# Fitting a helical minibinder to FliS

The binding site on the flagellar protein FliS from Tissierella sets greasy side chains right beside carboxylates. A binder has to cover the hydrocarbon without stranding a charge away from water. No experiment stands behind what follows: structures and binding outcomes alike are predictions.

Target sequence: MECITLEKKVMSTNDWGLIALLHEGLMERFEESLQAIEEKNNDKLSILINNSRDILTELLVTFREKDELSTNLRSLYLYTNKLITEAQIKKDPTFFRKAIDVINPIYIGFKGLELKEEPNIVSGLTYGKGNLEEHNIKSGKIFQG

Starting binder, 87 residues: NRGRAGLAILRLIVFIFLGDEEEIREQLEEIREALEEEGLDLEDVLEELEYIRDIIKENFSDETFEKFDKVFEEFAEELEEEIEEEQ

Predicted complex (target, then binder):
């Protein structure tokens, strides 16, 4: 079985696939955090949790609109943030397993959407919610795109 | 709807979180090239990139920002030198 690099995945997918990659990366960090707890490596755990929170923040921004899907996703990302905080405080790896259980179905959903779209076609996942003008604007391209 | 620059910015975000310095730099180059294709001169490209840097700084941990900024500072310095040479 050939291992596909992150670069190949990023360059060969669409907006849905890029969002799915963030969820995959998040779950990988949850697994590493679980192992860090078992190894009693608190420095490594802290780094992984900070990285995970940054990814969750990006997802919260990505789904900032008021529609039902975005509102439900934000609730799940906020709950995930709570789970990883409890895991760190209690040094209890089962909270990371719960966090993975929350994120994995979301990941599968976005993988399904990826398959419905052509690779590298810009659909404006964060953009198409009405906030983004045509590109070549100076301010807020990240938020819009 | 999302143009070449917008796609490169989204890829940049993914590489900041999940990738390495080389991948981050490659997307900064792609963003530059995309913006130049849209007609921006290098001063406008640098201004847009600095705006993206500010957004990253405001929204992410110091650790994530420093990973990005290490690459960005070198990239921006090179652009500044190119701008001066074109004077």
């Amino acid at each position: 079985m050939e291992c596909i690099t992150l670069e190949k995945k990023v360059m060969s997918t669409n907006d849905w696939g890029l969002i799915a990659l963030l969820h995959e990366g998040l779950m990988e960090r949850f697994e590493e955090s679980l192992q860090a707890i078992e190894e009693k490596n608190n420095d490594k755990l802290s780094i992984l949790i900070n990285n995970s929170r940054d990814i969750l923040t990006e997802l919260l921004v990505t789904f900032r609109e008021k529609d039902e899907l975005s509102t439900n996703l934000r609730s799940l990302y906020l709950y995930t943030n709570k789970l990883i905080t409890e895991a760190q405080i209690k040094k209890d790896p089962t909270f990371f397993r719960k966090a993975i259980d929350v994120i994995n179905p979301i990941y599968i959903g976005f993988k399904g959407l990826e398959l419905k779209e052509e690779p590298n076609i810009v659909s404006g996942l964060t953009y198409g919610k009405g906030n983004l003008e045509e590109h070549n604007i100076k301010s807020g391209k990240i938020f819009q795109g | 709807n999302r143009g070449r620059a917008g796609l490169a910015i989204l890829r940049l975000i993914v590489f900041i979180f999940l990738g390495d310095e080389e991948e981050i730099r490659e997307q900064l180059e792609e963003i530059r090239e995309a913006l130049e294709e849209e007609g921006l001169d290098l001063e406008d490209v640098l201004e847009e990139l600095e705006y993206i840097r500010d957004i990253i700084k405001e929204n992410f941990s110091d650790e994530t920002f420093e990973k990005f900024d290490k690459v960005f500072e070198e990239f921006a310095e090179e652009l500044e030198e190119e701008i001066e040479e074109e004077q």

The binder's first helix lies across target L6, V10, L18 and L22, with the acidic target residues E7, D15, D54 and E58 around it. Each design mutates the baseline, the best binder so far, and is compared with it. All mutations are in the binder.

## Helix 1 and the flanking loops

With R4Q and E23D in place, the binder is predicted to underperform the baseline. In the starting complex, binder R4 has no lasting contact, while E23 in helix 2 sits near the like charge of target E7. Aspartate shortens that side chain but keeps its charge. The variant cannot be placed reliably on the target, so the cause stays unresolved.

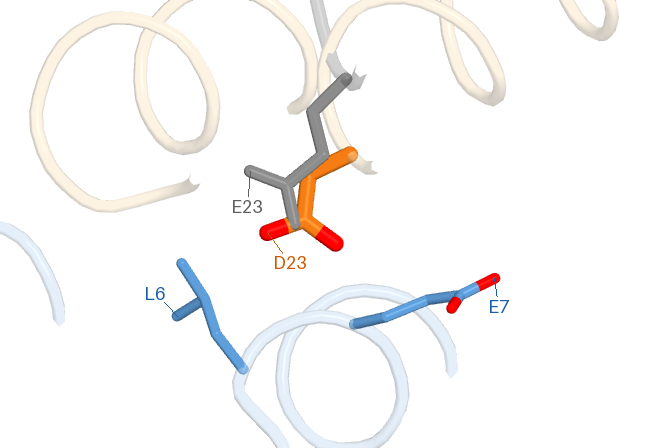
E23D beside target L6 and E7, with the old side chain gray, the new one orange and target residues blue. Dashes in these pictures mark polar contacts in a single prediction; the text counts only contacts that most of the models share.

The computed effect of I9Q, F17K, E38F and I52V together is strongly unfavorable. Binder I9 rests against target I142, and binder F17 covers target D54, I55 and E58; positions 38 and 52 have no regular partner. No dependable complex emerges. Making two hydrophobic contact residues polar is a plausible cause, though no single mutation can be blamed.

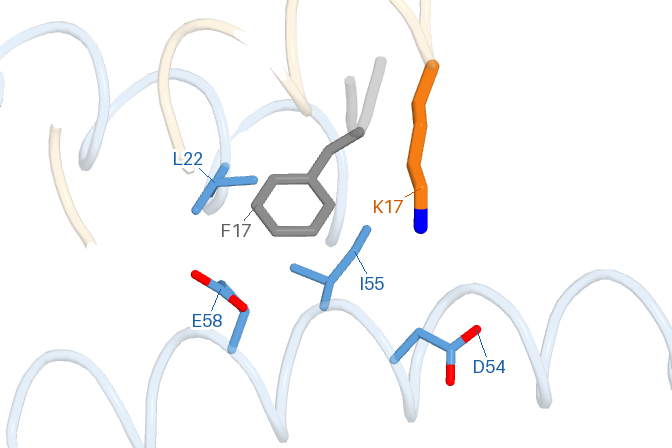
F17K with target L22, D54, I55 and E58.

The R2L, F60M variant is expected to bind far less avidly than the baseline. Both positions are in loops: binder R2 forms a salt bridge with target D15, and F60 lies over target D54 and E58. Leaving no charge at one and no ring at the other could cost both interactions, but the variant's placement is too uncertain to tell.

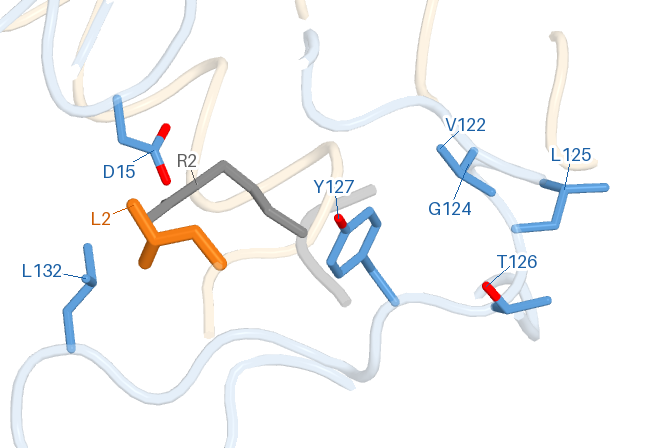
R2L with target D15, V122 and the G124 to Y127 stretch.

Introduced into the baseline, N1F, E38Q, I52H and F60T produce a predicted loss in binding. Binder N1 only grazes target G128 and E134, leaving F60 as the one substantial contact residue changed. Threonine offers much less covering surface than phenylalanine, which may matter, although again there is no trustworthy complex to inspect. The starting binder remains the baseline.

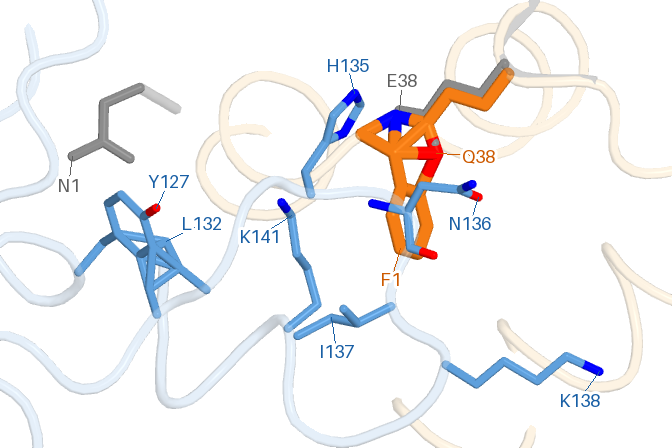
N1F and E38Q, with the variant laid onto the earlier pose, and target Y127, L132 and H135 to K138.

## The D54 face and the D15 patch

F17L with E63D: a far better binder, by prediction. Binder L17 keeps the ring's contacts with target D54, I55 and E58, while its backbone hydrogen bond moves from target R29 to N51. In helix 4, D63 gives up the contact E63 had with target I47. As the binder resettles, its R2 hydrogen-bonds to the backbone of target V122, its L10 reaches target L125, and its L18 meets target L22.

A smaller side chain that is still hydrophobic may let helix 1 seat more snugly, though the two mutations are not tested apart. Both enter the baseline.

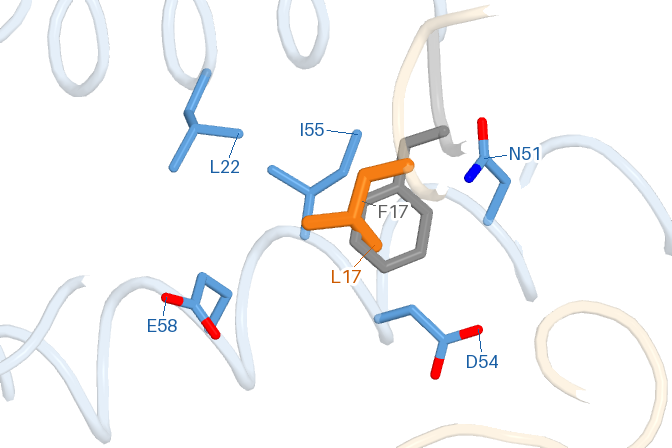
F17L among target L22, N51, D54, I55 and E58.

The combined L10W and G39Q change seems to hurt modelled binding. Binder L10 touches target L18 and L125; tryptophan keeps L18, trades L125 for D15 and I19, and hydrogen-bonds to target E58. Loop position 39 stays out of contact. The binder moves and its R2 loses the bond to target V122, so the bulky indole may win its new contacts at the expense of the overall fit.

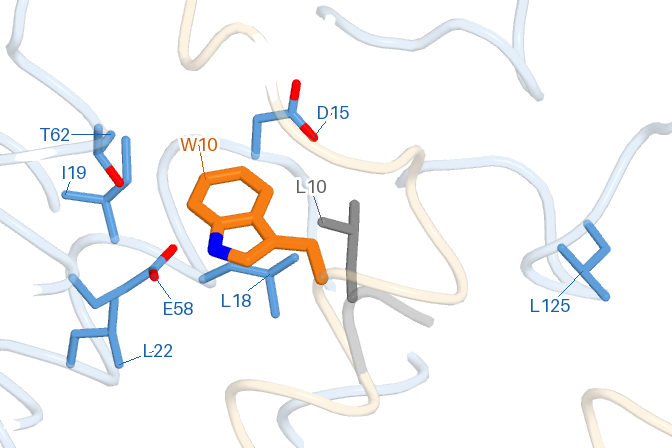
L10W with target D15, L18, I19, E58 and L125.

With E48H and E58D in place, the binder is expected to fall far short of the baseline. Both lie in helix 3, where binder E48 merely brushes target H135 and N136 and binder E58 has no steady partner. Neither replacement engages the target. Binder L7 gains target N120, but the links to target V122 and L125 disappear. These contacts do little to explain so large a drop.

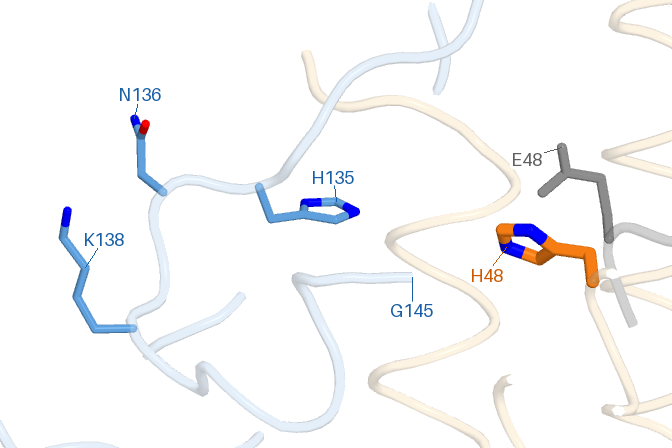
E48H with target H135, N136, K138 and G145.

Taken together, N1S, R4Q, L10H and E26R have a favorable computed effect. Binder H10 still lies against target L18 and, in place of the L125 contact, touches and hydrogen-bonds to target D15. In helix 2, E26R turns a repulsion from target E7 into a salt bridge. Binder S1 and Q4 make no persistent contacts.

Giving two target carboxylates complementary partners probably outweighs the contacts lost from binder R2 to target V122 and from binder F60 to target D54. The credit cannot be divided, and all four mutations carry forward.

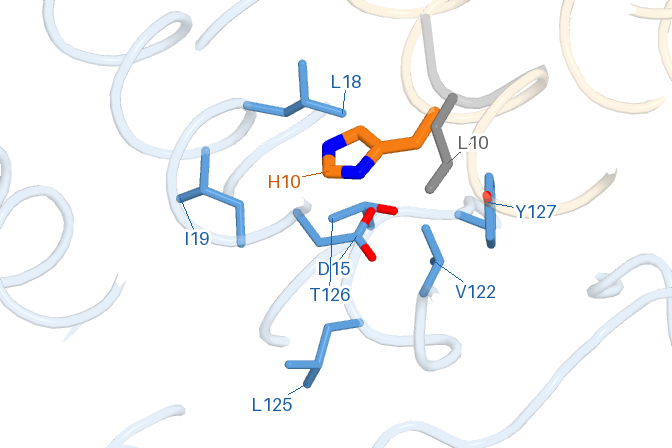
L10H with target D15, L18, I19, L125 and Y127.

## Along the target's N-terminal helices

The F15L variant is predicted to bind more avidly than the baseline. Binder F15 spans target L6, E7 and V10, whereas leucine touches only the hydrophobic L6 and V10. In the adjusted complex, binder E23 comes against target E7, and binder N59 contacts and hydrogen-bonds to target K138. This mutation stands alone, so the computed gain is its own; leucine presumably matches the small aliphatic patch better than a ring does. F15L joins the baseline.

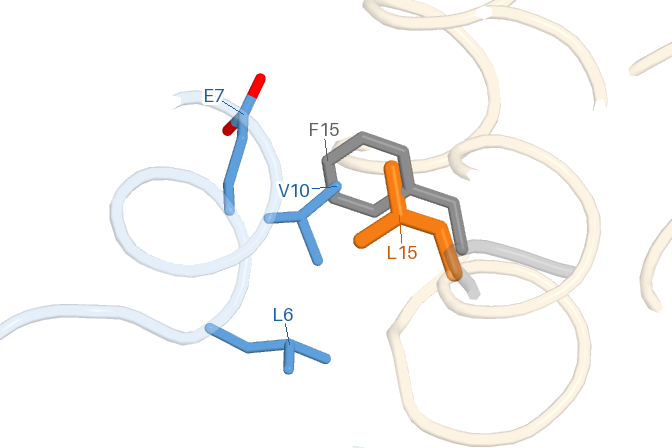
F15L against target L6, E7 and V10.

Introduced into this baseline, E30V produces no net change in predicted binding and is not kept. Binder E30, in helix 2, only skims target M11, and valine finds no stable partner. The contacts between binder N59 and target K138 also vanish, which suggests they contribute little.

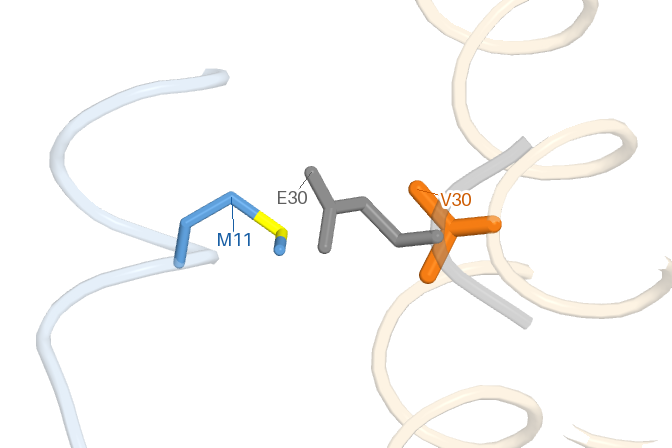
E30V near target M11.

V14I: a far worse binder in the model. Binder V14 sits in the middle of helix 1, against target L18 and L22. Isoleucine keeps L22 but exchanges L18 for target V10. Binder H10 loses its hold on target D15, and binder N59 its hydrogen bond. One extra methylene in a close-fitting spot appears enough to push the helix out of position.

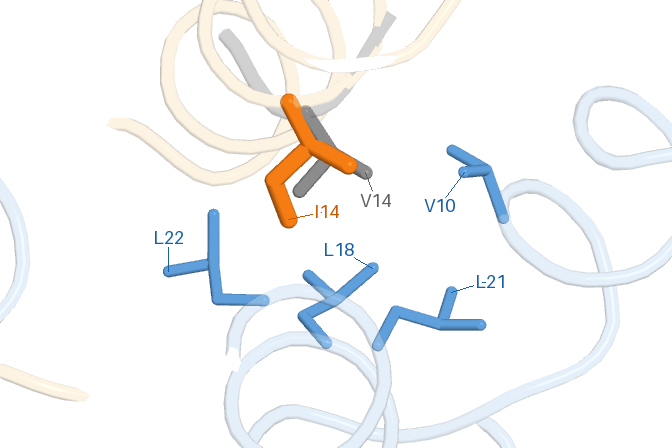
V14I among target V10, L18, L21 and L22.

The E23D change, this time alone, seems to hurt computed binding. Binder E23 lies against target E7 despite their like charges; the shorter aspartate loses that contact but keeps the repulsion, which may explain the result. Binder E48 picks up target L132, while binder F60 slips off target E58 and the hydrogen bond to target K138 goes.

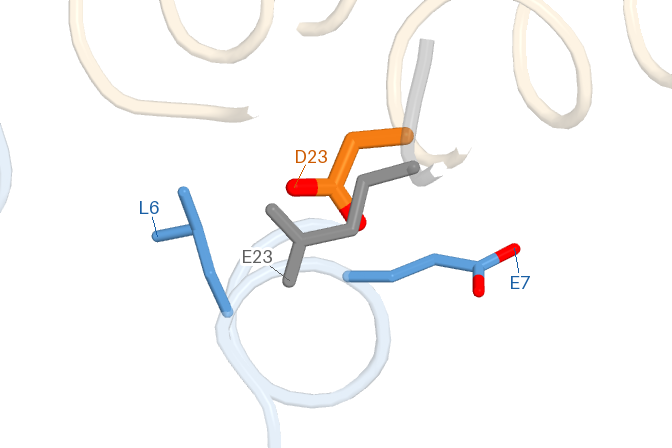
E23D next to target L6 and E7.

With V14I and E37Q in place, the binder is predicted to underperform the baseline by a wide margin. Binder Q37, in helix 2, makes only glancing contact with target G124. Binder I14 again swaps target L18 for V10, H10 again leaves target D15, and binder R11 comes off target L18. The likeness to V14I alone points to the isoleucine.

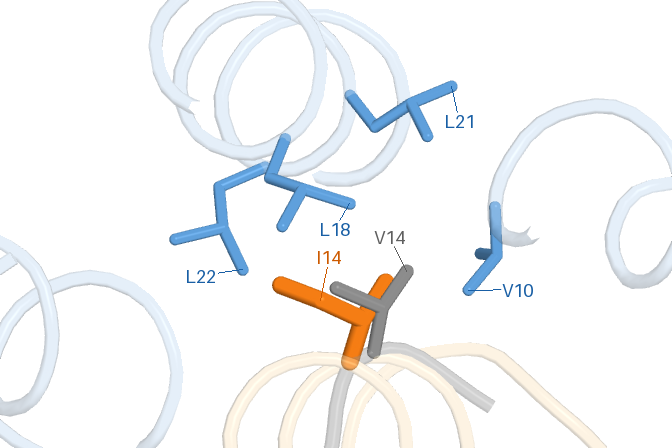
V14I with target V10, L18, L21 and L22.

Pairing V14I with E23D has a strongly unfavorable modelled effect. Here binder I14 retains both target L18 and L22, and D23 just brushes target L6 and E7. Yet binder L18 loses target L6, binder E30 approaches the like charge of target E7, and H10 separates from target D15. That separation is common to all three isoleucine designs, suggesting that the larger residue disturbs its neighbors even when its own contacts survive.

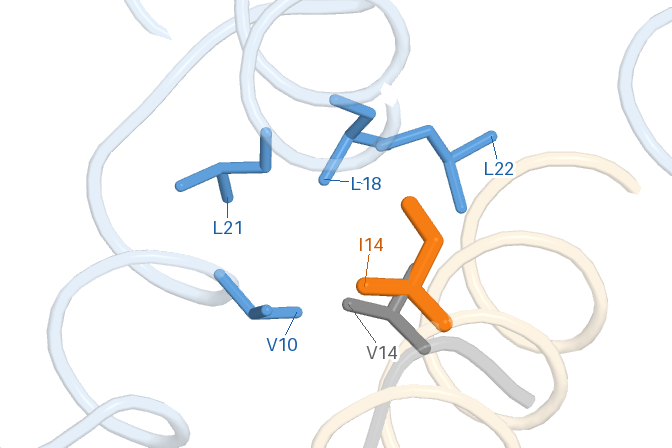
V14I, from the design with E23D, beside target V10, L18, L21 and L22.

## The rim and the core

The variant carrying R2V, G3M, Q4D and T64M is expected to bind far less avidly than the baseline. Binder R2, by now hydrogen-bonded to target H135, gives way to a valine touching target Q144, and positions 3 to 5 lie near target F143. Binder M64 touches target D54 but cannot supply threonine's hydrogen bond. Binder H10 gains target I19 and Y127, while N59 and F60 lose contacts. The new nonpolar contacts apparently do not repay the lost polar ones.

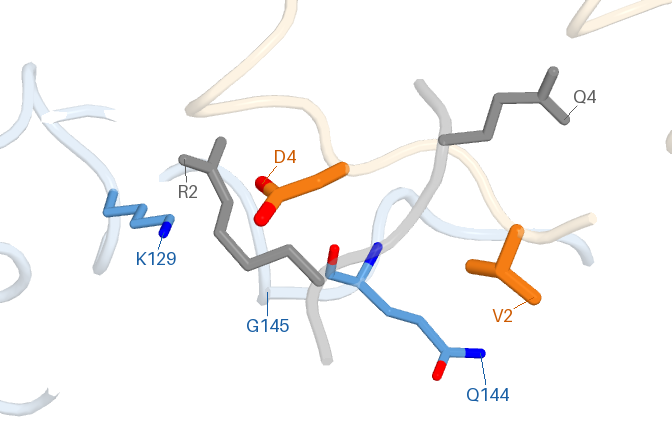
R2V and Q4D, with the old binder laid onto the new pose, and target K129, Q144 and G145.

Introduced into the baseline, L17D and E38D produce a large predicted loss in binding, with no reliable placement on the target. Binder position 38 makes no lasting contact, but L17 nestles against target I55, D54 and E58. Aspartate there would remove hydrocarbon and crowd a negative charge between two others, making it the likelier cause.

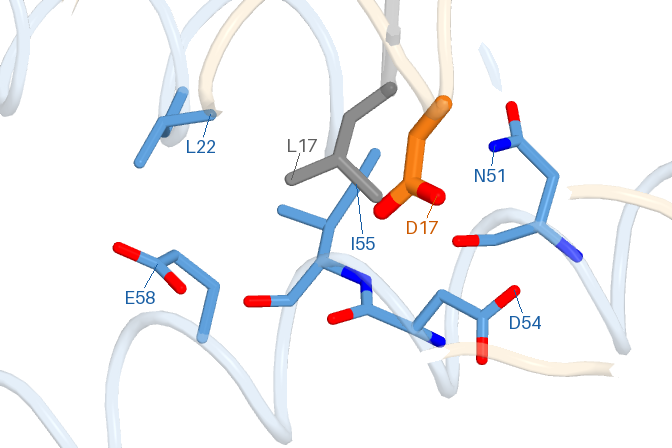
L17D, with the variant laid onto the earlier pose, and target L22, N51, D54, I55 and E58.

E33N: no change in expected binding, and the baseline stands. Neither side chain at this helix 2 position engages the target. Binder N59 again lets go of target K138 at no evident cost.

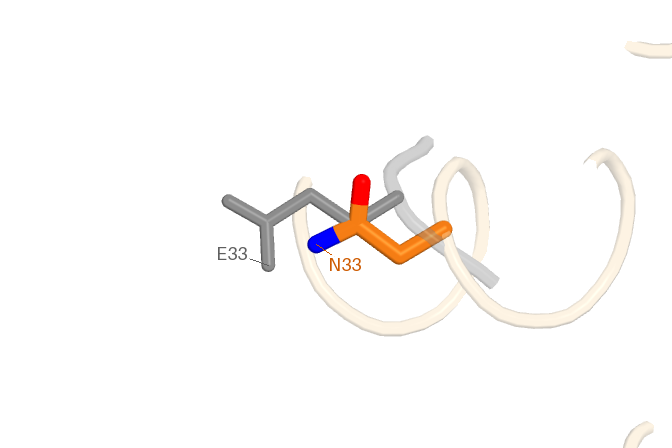
E33N, with no target residue close enough to draw.

The combined G6R, H10M, R11V and L17E change seems to hurt predicted binding badly. In the baseline, binder G6 just reaches target H135, H10 bonds to target D15, and R11 hydrogen-bonds to the backbone of target V10 and M11. Methionine and valine cannot make those side-chain bonds, and binder E17 would face target D54 and E58. No credible complex is found, so the liabilities cannot be ranked.

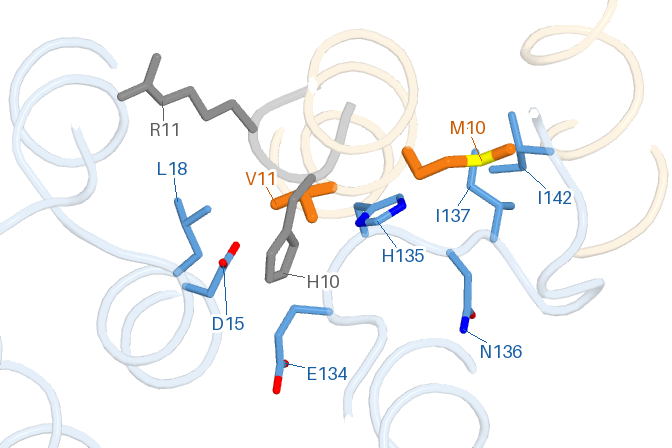
R11V and H10M, with the variant laid onto the earlier pose, and target D15, L18, H135 and I142.

## What FliS asks of a binder

The best design overall carries N1S, R4Q, L10H, F15L, F17L, E26R and E63D. It is predicted to bind far better than the starting binder, through a confidently modelled interface.

Final sequence: SRGQAGLAIHRLIVLILLGDEEEIRRQLEEIREALEEEGLDLEDVLEELEYIRDIIKENFSDDTFEKFDKVFEEFAEELEEEIEEEQ

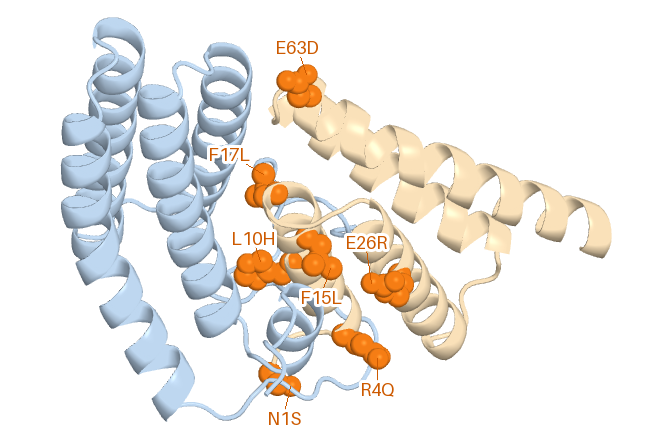
The whole final complex, with the target pale blue, the binder pale orange and side chains that differ from the start as orange spheres.

The predictions favor modest aliphatic side chains along binder helix 1: V14 against target L18 and L22, L15 against target L6 and V10, and L17 against target I55 and its acidic neighbors. Binder I9, I13 and L18 extend this surface, and F60 covers target D54 and E58. Single mutations support the choices at 14 and 15; the others rest on combined changes or contacts alone.

Around that core, the models favor polar partners: binder H10 for target D15, R26 for target E7, S61 and T64 for target D54, R11 for the target backbone at V10 and M11, and R2 on the rim. Binder positions 30 and 33 tolerate the changes tried. The predictions argue against isoleucine at binder position 14, a ring at 15 and aspartate at 23, and, less directly, against tryptophan at 10, a charge at 17 and nonpolar replacements for the hydrogen-bonding residues.